# Side-chain swaps in a minibinder against Fusarium UbiE

The target is the ubiquinone/menaquinone biosynthesis methyltransferase UbiE from Fusarium.

Target sequence: MSFAPKSTTTEHFNKIADKYEAATGGATRQLAQHAISSIADLKLMTSQSKILDNACGTGIVTDIIVKLGIQPEIHAIDVAENMVNIARDRFSPHPNVHTAVMPGEELSFPDDTFTHSIVSLGIMYFTDPDKGAREIARTLHPDGVAVITDSYLFVISSKPGLY

Starting minibinder: MLKDYKMITITLKDGKYEVKIGGKIIILTIDEVIEFLKKKFPGITDQHLKLIRKLLQNGFNKIVIYFKLPN

Predicted structure:
């Protein structure tokens, strides 16, 4: 037996995700890397962190975090079922990654759930920006941080509690 | 990579916003924050400003903004 299997489920869906990324010229991954670095510098990501990848697409943000090896709890959501299906199958070997079809304006998570909330290239997903901002704030832990990006802007926000 | 960005910190204190940029701190109302950003960063869009306002109005006490400098 001289050959390893050619592909795995993860490898197959990584290639699909790479094809979508190539259509953007790779800019989406660069932006996501900056977003993750920015909030990790502000609030350390640990194995105890709970991360929201809001409007996750094919899962670029989640992929970057998984590759850090710290294994936080990650929730990757998108309204597009086909994107969630790609992300789910891509990250099936990672029990710390949870995917769901979900609009960012109506999150199914409890108040004060996430330590880190990330919307990479997410301005186009706020058809109701007030609802989107309220749900990010509601589901973020009192000491949590959020980052929202596009090509020119990183907005990193925190929600300190009463203190 | 973020060396090409200007960092601004906006912190809610006593009903107003403490805006820190570089070593300078100024105290502004929310409308003054939006106007300050508009003047300081000509590349900032109305969509950016609307998002920042909505975040500030929806319970975030502290916002750190990195703007990519022109060129």
């Amino acid at each position: 037996m001289s050959f390893a299997p050619k592909s795995t489920t993860t490898e197959h869906f990584n290639k699909i995700a790479d094809k979508y990324e190539a259509a953007t010229g790779g800019a989406t991954r660069q932006l996501a890397q900056h977003a993750i670095s920015s909030i990790a510098d502000l609030k350390l990501m640990t194995s105890q962190s709970k991360i929201l990848d809001n409007a996750c697409g094919t899962g670029i943000v989640t992929d970057i975090i998984v590759k850090l090896g710290i294994q936080p709890e990650i929730h990757a959501i998108d309204v597009a079922e086909n994107m969630v299906n790609i992300a789910r199958d891509r990250f099936s070997p990672h029990p710390n990654v949870h995917t769901a079809v979900m609009p960012g304006e109506e999150l199914s998570f409890p108040d004060d759930t996430f330590t880190h909330s990330i919307v990479s290239l997410g301005i186009m997903y706020f058809t109701d920006p007030d609802k989107g901002a309220r749900e990010i704030a509601r589901t973020l832990h009192p000491d949590g941080v959020a980052v929202i990006t596009d090509s020119y802007l990183f907005v990193i926000s925190s929600k300190p509690g009463l203190y | 990579m973020l060396k090409d960005y200007k960092m601004i910190t906006i912190t809610l204190k006593d009903g107003k916003y403490e805006v820190k940029i570089g070593g300078k701190i100024i105290i502004l109302t929310i409308d003054e924050v939006i106007e300050f950003l508009k003047k300081k960063f000509p590349g900032i869009t109305d969509q950016h400003l609307k998002l920042i306002r909505k975040l500030l109005q929806n319970g975030f006490n502290k916002i750190v903004i990195y703007f990519k400098l022109p060129n």

Every structure and every change in binding described here comes from prediction, not measurement.

## H48→Q and N58→S

The first variant combines H48→Q in the binder's second helix with N58→S in the following loop, and predicted affinity decreases. In the starting design, H48 hydrogen-bonds to target D150 and N58 to target D130. The variant cannot be placed reliably, so weakening of those bonds is only a plausible cause.

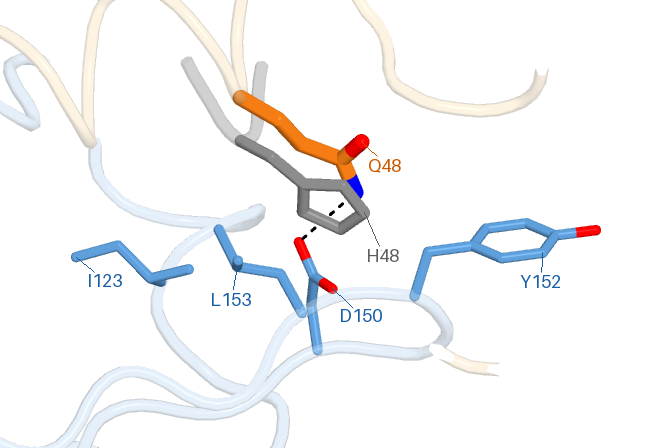
H48→Q near target D150, Y152 and L153, with the old side chain gray, the new one orange and target residues blue. Dashes in these pictures mark polar contacts in a single prediction; a bond that most other predictions lack is treated as absent in the text.

## K50→N and L55→K

Predicted affinity decreases with K50→N and L55→K, both in the second helix. Binder K50 only grazes target P129, whereas L55 rests against target A133 and I148. No dependable pose emerges, but a charged lysine would probably suit that nonpolar patch poorly.

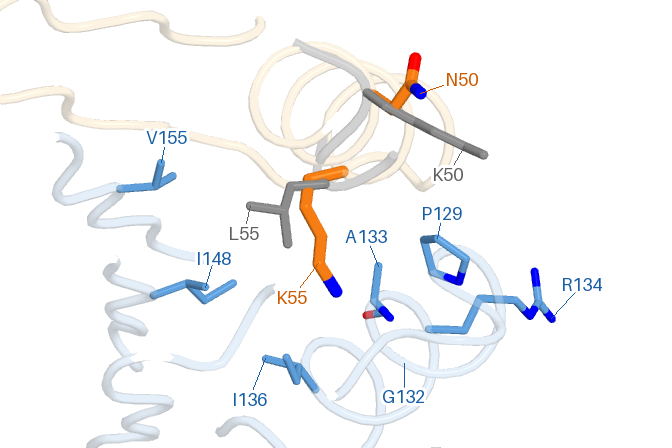
L55→K and K50→N laid onto the earlier pose, near target P129, A133 and I148.

## N61→S

N61→S, at the start of the binder's fourth strand, leaves predicted affinity about the same. Serine touches target P160 as asparagine does, and its backbone hydrogen-bonds to that of target S158, an interaction requiring no particular side chain. The starting design remains the running best.

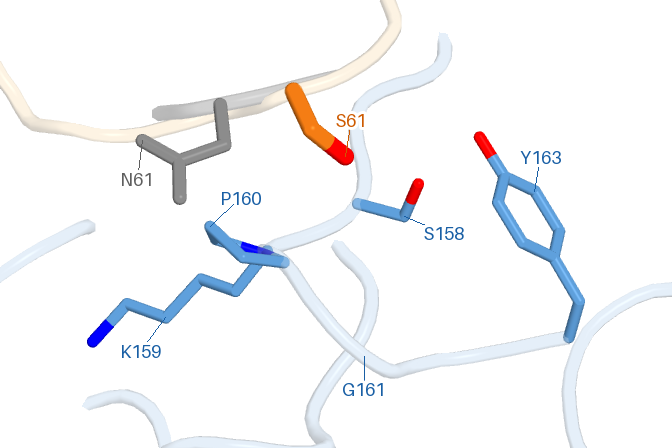
N61→S beside target S158, K159 and P160.

## Y5→R and K54→V

With Y5→R in the first strand and K54→V in the second helix, predicted affinity increases. Binder Y5 lies against target F154, while arginine instead hydrogen-bonds to the backbone of target S151 and Y152. V54 keeps lysine's contact with target D130 and adds A133, and binder I65 gains contact with target V155.

Arginine is a good donor to backbone carbonyls, and valine offers alanine a compact nonpolar partner, so either swap could be responsible. Both carry forward into the new running best.

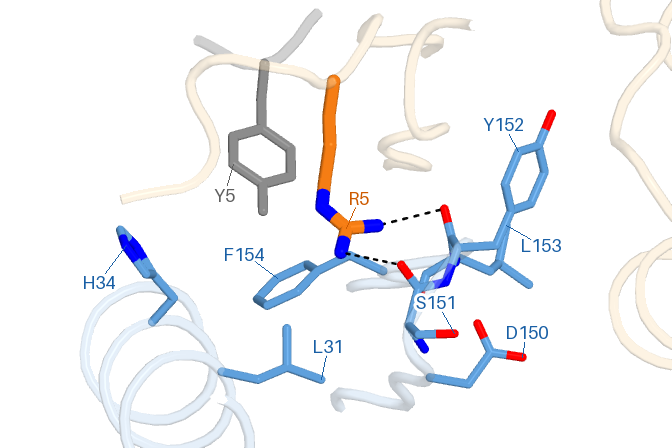
Y5→R near target S151, Y152 and F154.

## R5→A, I44→V and K62→I

This variant makes R5→A, the loop swap I44→V and the fourth-strand swap K62→I, and its predicted affinity decreases. Alanine cannot supply arginine's hydrogen bonds to the target backbone. Binder I44 contacts target Y152, and K62 pairs backbone to backbone with target S158, so both ends of the interface may suffer. Without a trustworthy pose, the cause stays open.

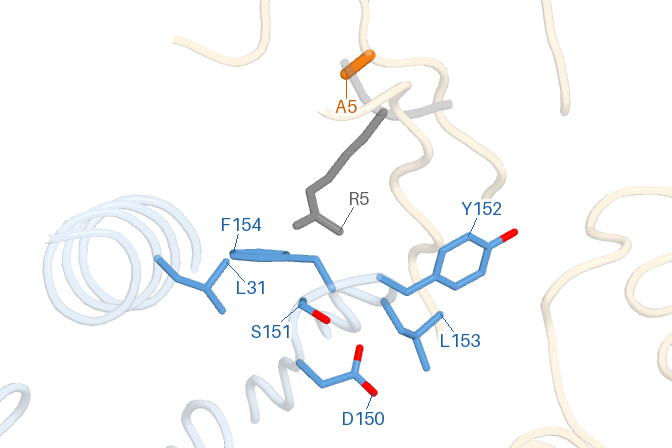
R5→A laid onto the earlier pose, near target S151, Y152 and F154.

## K50→E and K62→L

Pairing K50→E with K62→L decreases predicted affinity. Binder K50 sits at the fringe of target D130, where a glutamate might be repelled. Leucine could in principle keep K62's backbone bond to target S158, but the modelled complex is too uncertain to show whether it does.

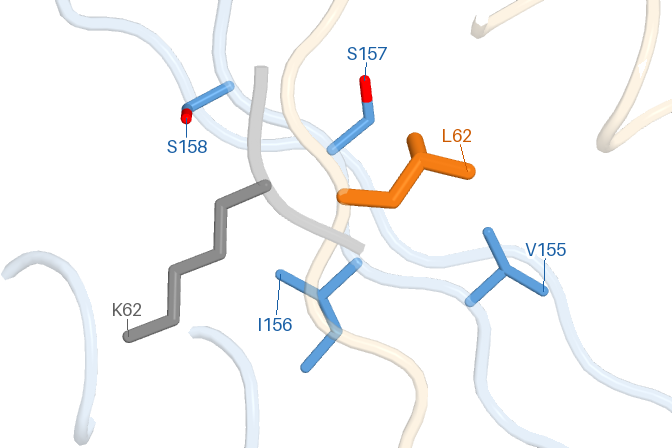
K62→L beside target V155 through S158.

## H48→R

On its own, H48→R makes little difference to predicted affinity. The hydrogen bond to target D150 becomes a salt bridge, and the side chain still touches target Y152 but leaves L153. The binder also shifts: its N58 gains a hydrogen bond to target D130, while its R5 loses the bond to target Y152. Such gains and losses may cancel.

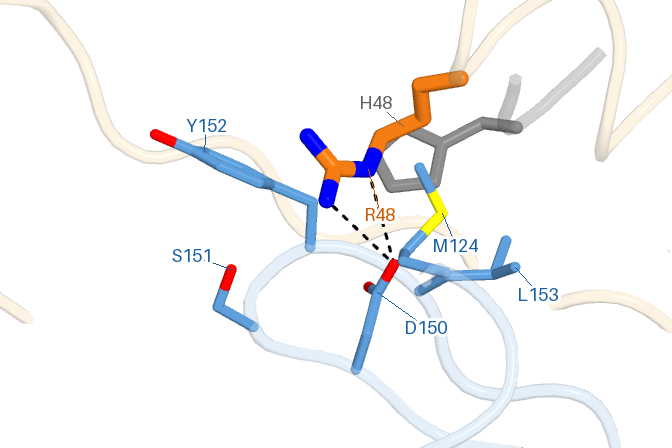
H48→R with target D150, Y152 and L153.

## K50→Y, G59→F and I65→S

Together, K50→Y, G59→F and I65→S bring a large decrease in predicted affinity. Binder I65, in the fourth strand, lies against target L153 and V155, a hydrophobic surface ill suited to serine. Binder G59 only brushes target K159 and P160, but its loop may need glycine's flexibility. No reliable pose tests these ideas, or the effect of tyrosine near target D130.

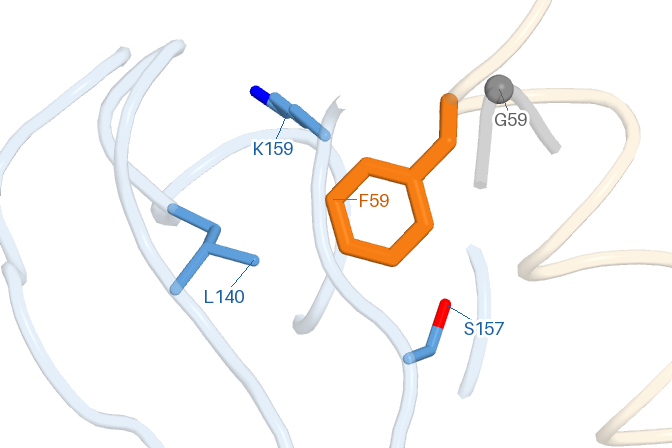
G59→F near target L140, S157 and K159.

## N61→H

Predicted affinity holds steady with N61→H. Histidine keeps both the backbone bond to target S158 and the contact with target P160. As with serine, the main chain seems to matter more here than the side chain, and the running best keeps N61.

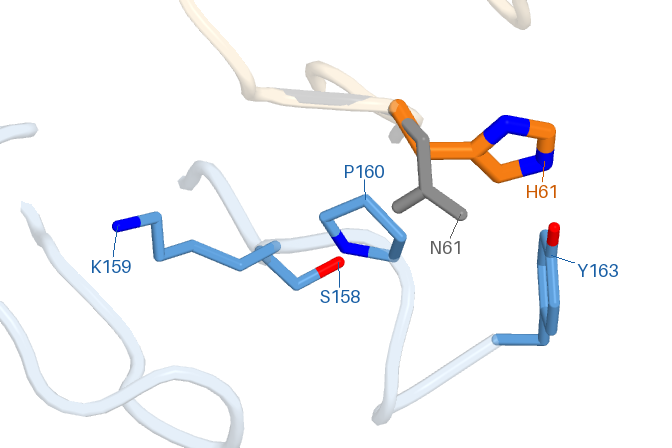
N61→H beside target S158, K159 and P160.

## R5→Y, N61→R and K68→Y

Reverting R5→Y while adding N61→R and K68→Y in the fourth strand leaves predicted affinity essentially unchanged. Binder Y5 finds no lasting partner, and R61 touches target K159 in place of S158 and P160. Binder Y68 gives up a backbone bond to target Y152 but spreads across target L31, H34, Y152 and L153, hydrogen-bonding to H34. This broader contact may offset the losses, and none of the swaps is kept.

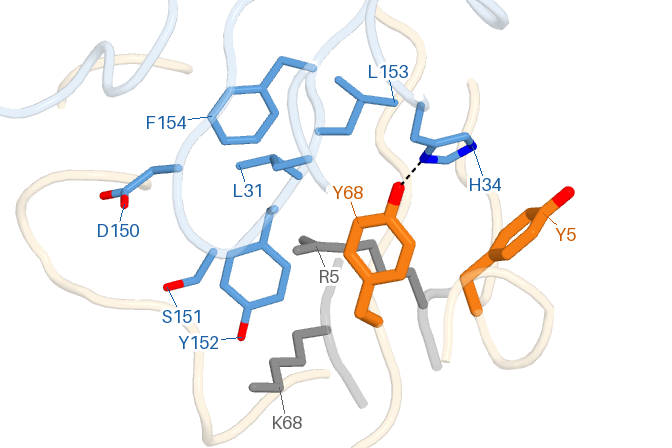
K68→Y and R5→Y near target L31, H34, Y152 and L153.

## K62→F

The single swap K62→F decreases predicted affinity. The ring reaches target L42, V155, S157 and Y163, but the residue's backbone bond moves from target S158 to S157. Farther away, binder R5 loses its bond to target Y152. The added hydrophobic contact apparently fails to pay for disturbing the strand pairing.

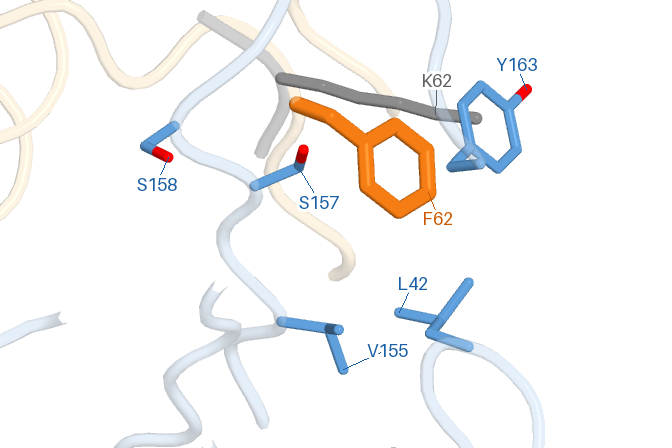
K62→F among target L42, V155, S157, S158 and Y163.

## H48→K, K50→R and F60→M

Little changes in predicted affinity when H48→K and K50→R accompany the loop swap F60→M. Binder K48 and R50 form salt bridges with target D150 and D130, respectively. Methionine keeps phenylalanine's contacts with target A137 and L140, but trades S157, S158 and K159 for I156. It may be an adequate hydrophobic substitute, or the salt bridges may hide its cost. The running best stays as it is.

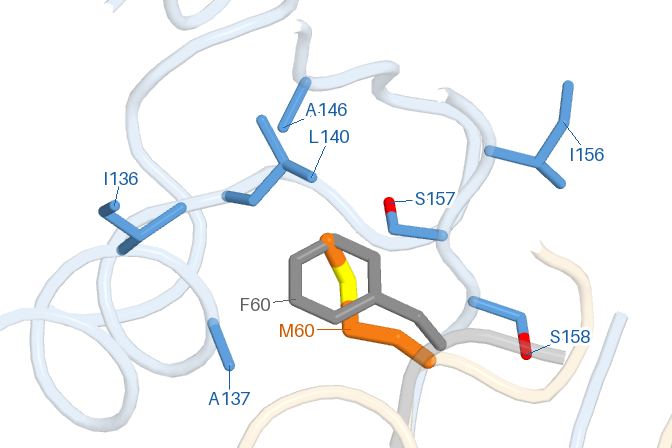
F60→M near target A137, L140 and I156.

## R5→E, L55→I and I63→E

For R5→E, L55→I and I63→E, predicted affinity decreases. Glutamate cannot donate the hydrogen bonds that binder R5 gives target S151 and Y152, and at binder position 63 it brings charge near target V155 and I156. Isoleucine branches differently from leucine and might fit target I148 less well. The binder's placement is unresolved, so no swap can be singled out.

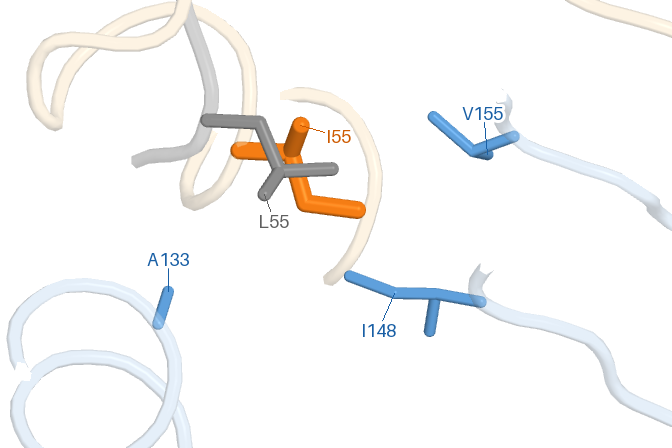
L55→I near target A133, I148 and V155.

## G43→S, K50→S and F67→L

With G43→S in a loop, K50→S in the second helix and F67→L in the fourth strand, predicted affinity increases greatly. Binder S43 sits against target Y152, which glycine hardly reaches. S50 hydrogen-bonds to target D130, where lysine makes only glancing contact. L67 keeps target Y152 but loses L153 in this model, and binder I63 gains target S157.

A short hydroxyl side chain may engage the aspartate at less conformational cost than a flexible lysine, though the credit belongs to the swaps as a set. All three enter the running best.

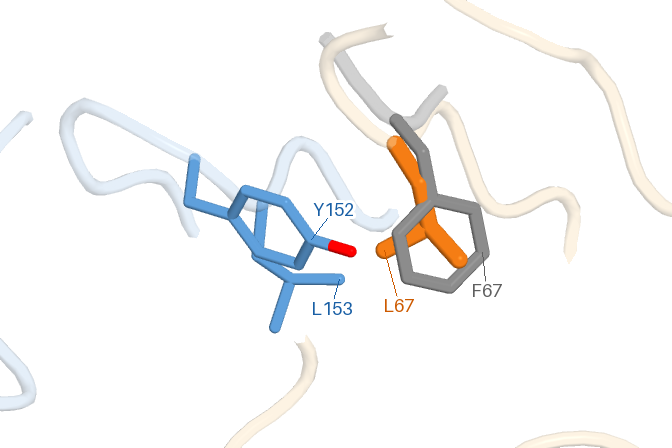
F67→L beside target Y152 and L153.

## L2→F and F60→S

Predicted affinity decreases sharply when L2→F, near the binder's N-terminus, joins F60→S. Binder F2 touches target H34 and F154 just as leucine does. F60, however, fills a site formed by target A137, L140, A146 and S157 through K159, where serine offers only a hydrogen bond to S157. Emptying this partly hydrophobic pocket is the likelier cause, although neither swap is tested alone.

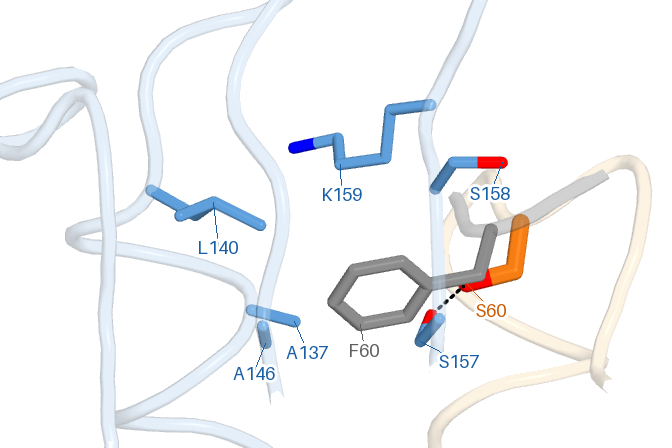
F60→S among target A137, L140, A146 and S157.

## H48→R alongside S43, S50 and L67

Made on the current running best, H48→R decreases predicted affinity. Histidine now contacts target M124 as well as D150, Y152 and L153. Arginine again forms a salt bridge with D150 but misses M124, and binder R5 loses its bond to target S151. The earlier neutral swap may be costly here because histidine now fits more snugly.

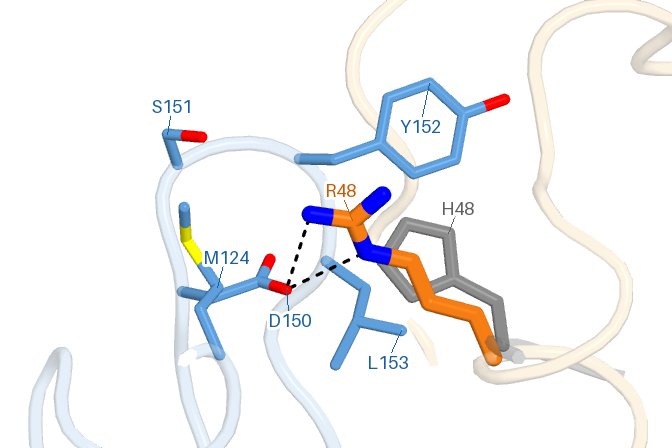
H48→R with target M124, D150, Y152 and L153.

## K62→L

K62→L alone causes a large decrease in predicted affinity. The backbone bond to target S158 disappears, and leucine merely skims target V155 and I156. The binder shifts, and its R5 loses the bonds to target S151 and Y152. As with phenylalanine, a hydrophobic side chain seems to unsettle the strand pairing, although the contacts do not reveal why lysine preserves it.

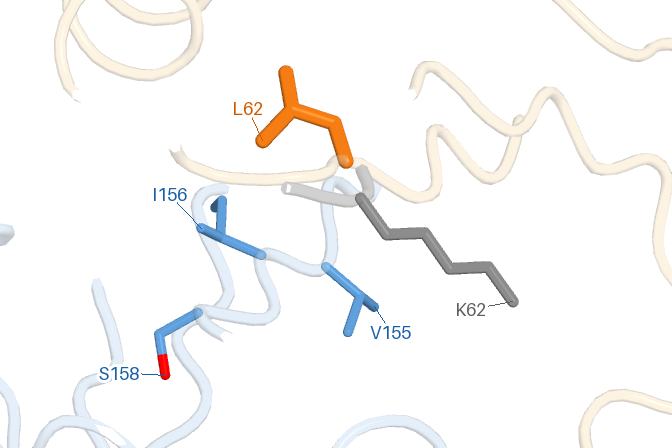
K62→L near target V155, I156 and S158.

## M1→F

At the binder's N-terminus, M1→F increases predicted affinity. Methionine only brushes target H34, whereas phenylalanine settles against target L31, H34 and F154. A rigid ring probably suits this aromatic and aliphatic patch well enough to outweigh the hydrogen bonds lost from binder R5 to target S151 and from binder I44 to target Y152. The variant becomes the running best.

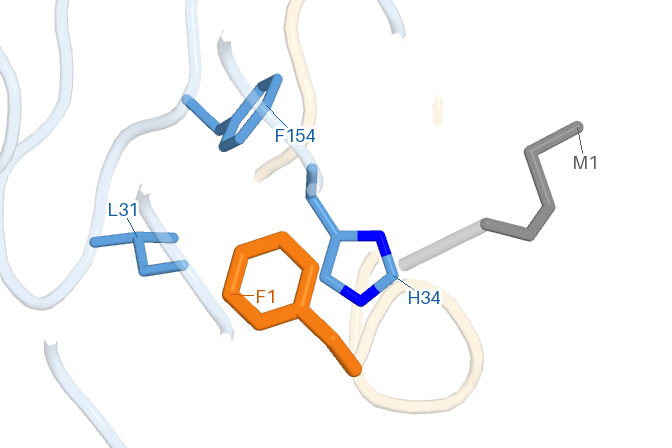
M1→F near target L31, H34 and F154, with the old binder laid onto the new pose.

## The resulting design

The best design overall carries M1→F, Y5→R, G43→S, K50→S, K54→V and F67→L. Its predicted affinity is far higher than the starting design's, and its interface is modelled with confidence.

Final sequence: FLKDRKMITITLKDGKYEVKIGGKIIILTIDEVIEFLKKKFPSITDQHLSLIRVLLQNGFNKIVIYLKLPN

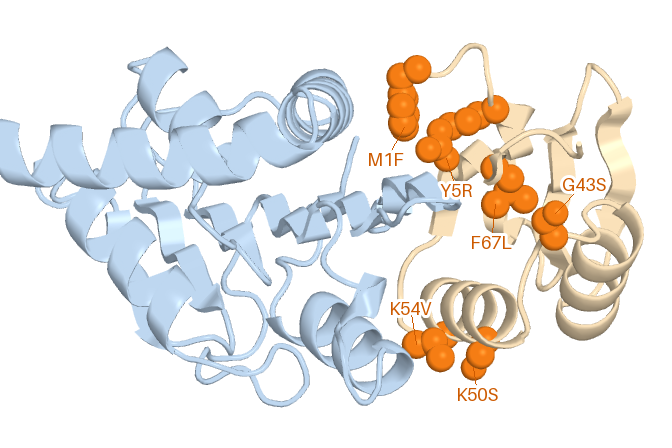
The whole final complex, with the target pale blue, the binder pale orange and side chains that differ from the start as orange spheres.

## What this target wants from a binder

The predictions favor a binder strand, residues 61 to 68, that pairs with the backbone of target Y152, F154, I156 and S158. Binder I63, I65, Y66 and L67 cover that stretch with nonpolar and aromatic side chains. Position 61 tolerates serine or histidine, but position 62 is best left as lysine: every variant with a hydrophobic residue there has lower predicted affinity.

Around the strand, the models favor an aromatic ring at binder position 1 against target L31, H34 and F154, and a large hydrophobic residue at 60 beside target A137 and L140. Binder V54 and L55 give target A133 and I148 nonpolar partners.

The favored polar contacts join binder H48 to target D150, binder Q47 and S50 to target D130, and binder R5 to the backbone of target Y152. Turning the D150 contact into a salt bridge brings no predicted gain.

Variants with charge at binder position 55 or 63, glutamate at 5 or 50, or serine at 60 or 65 all fare worse. These swaps are tested only in combinations, so the case for avoiding each is less direct than the case for keeping K62.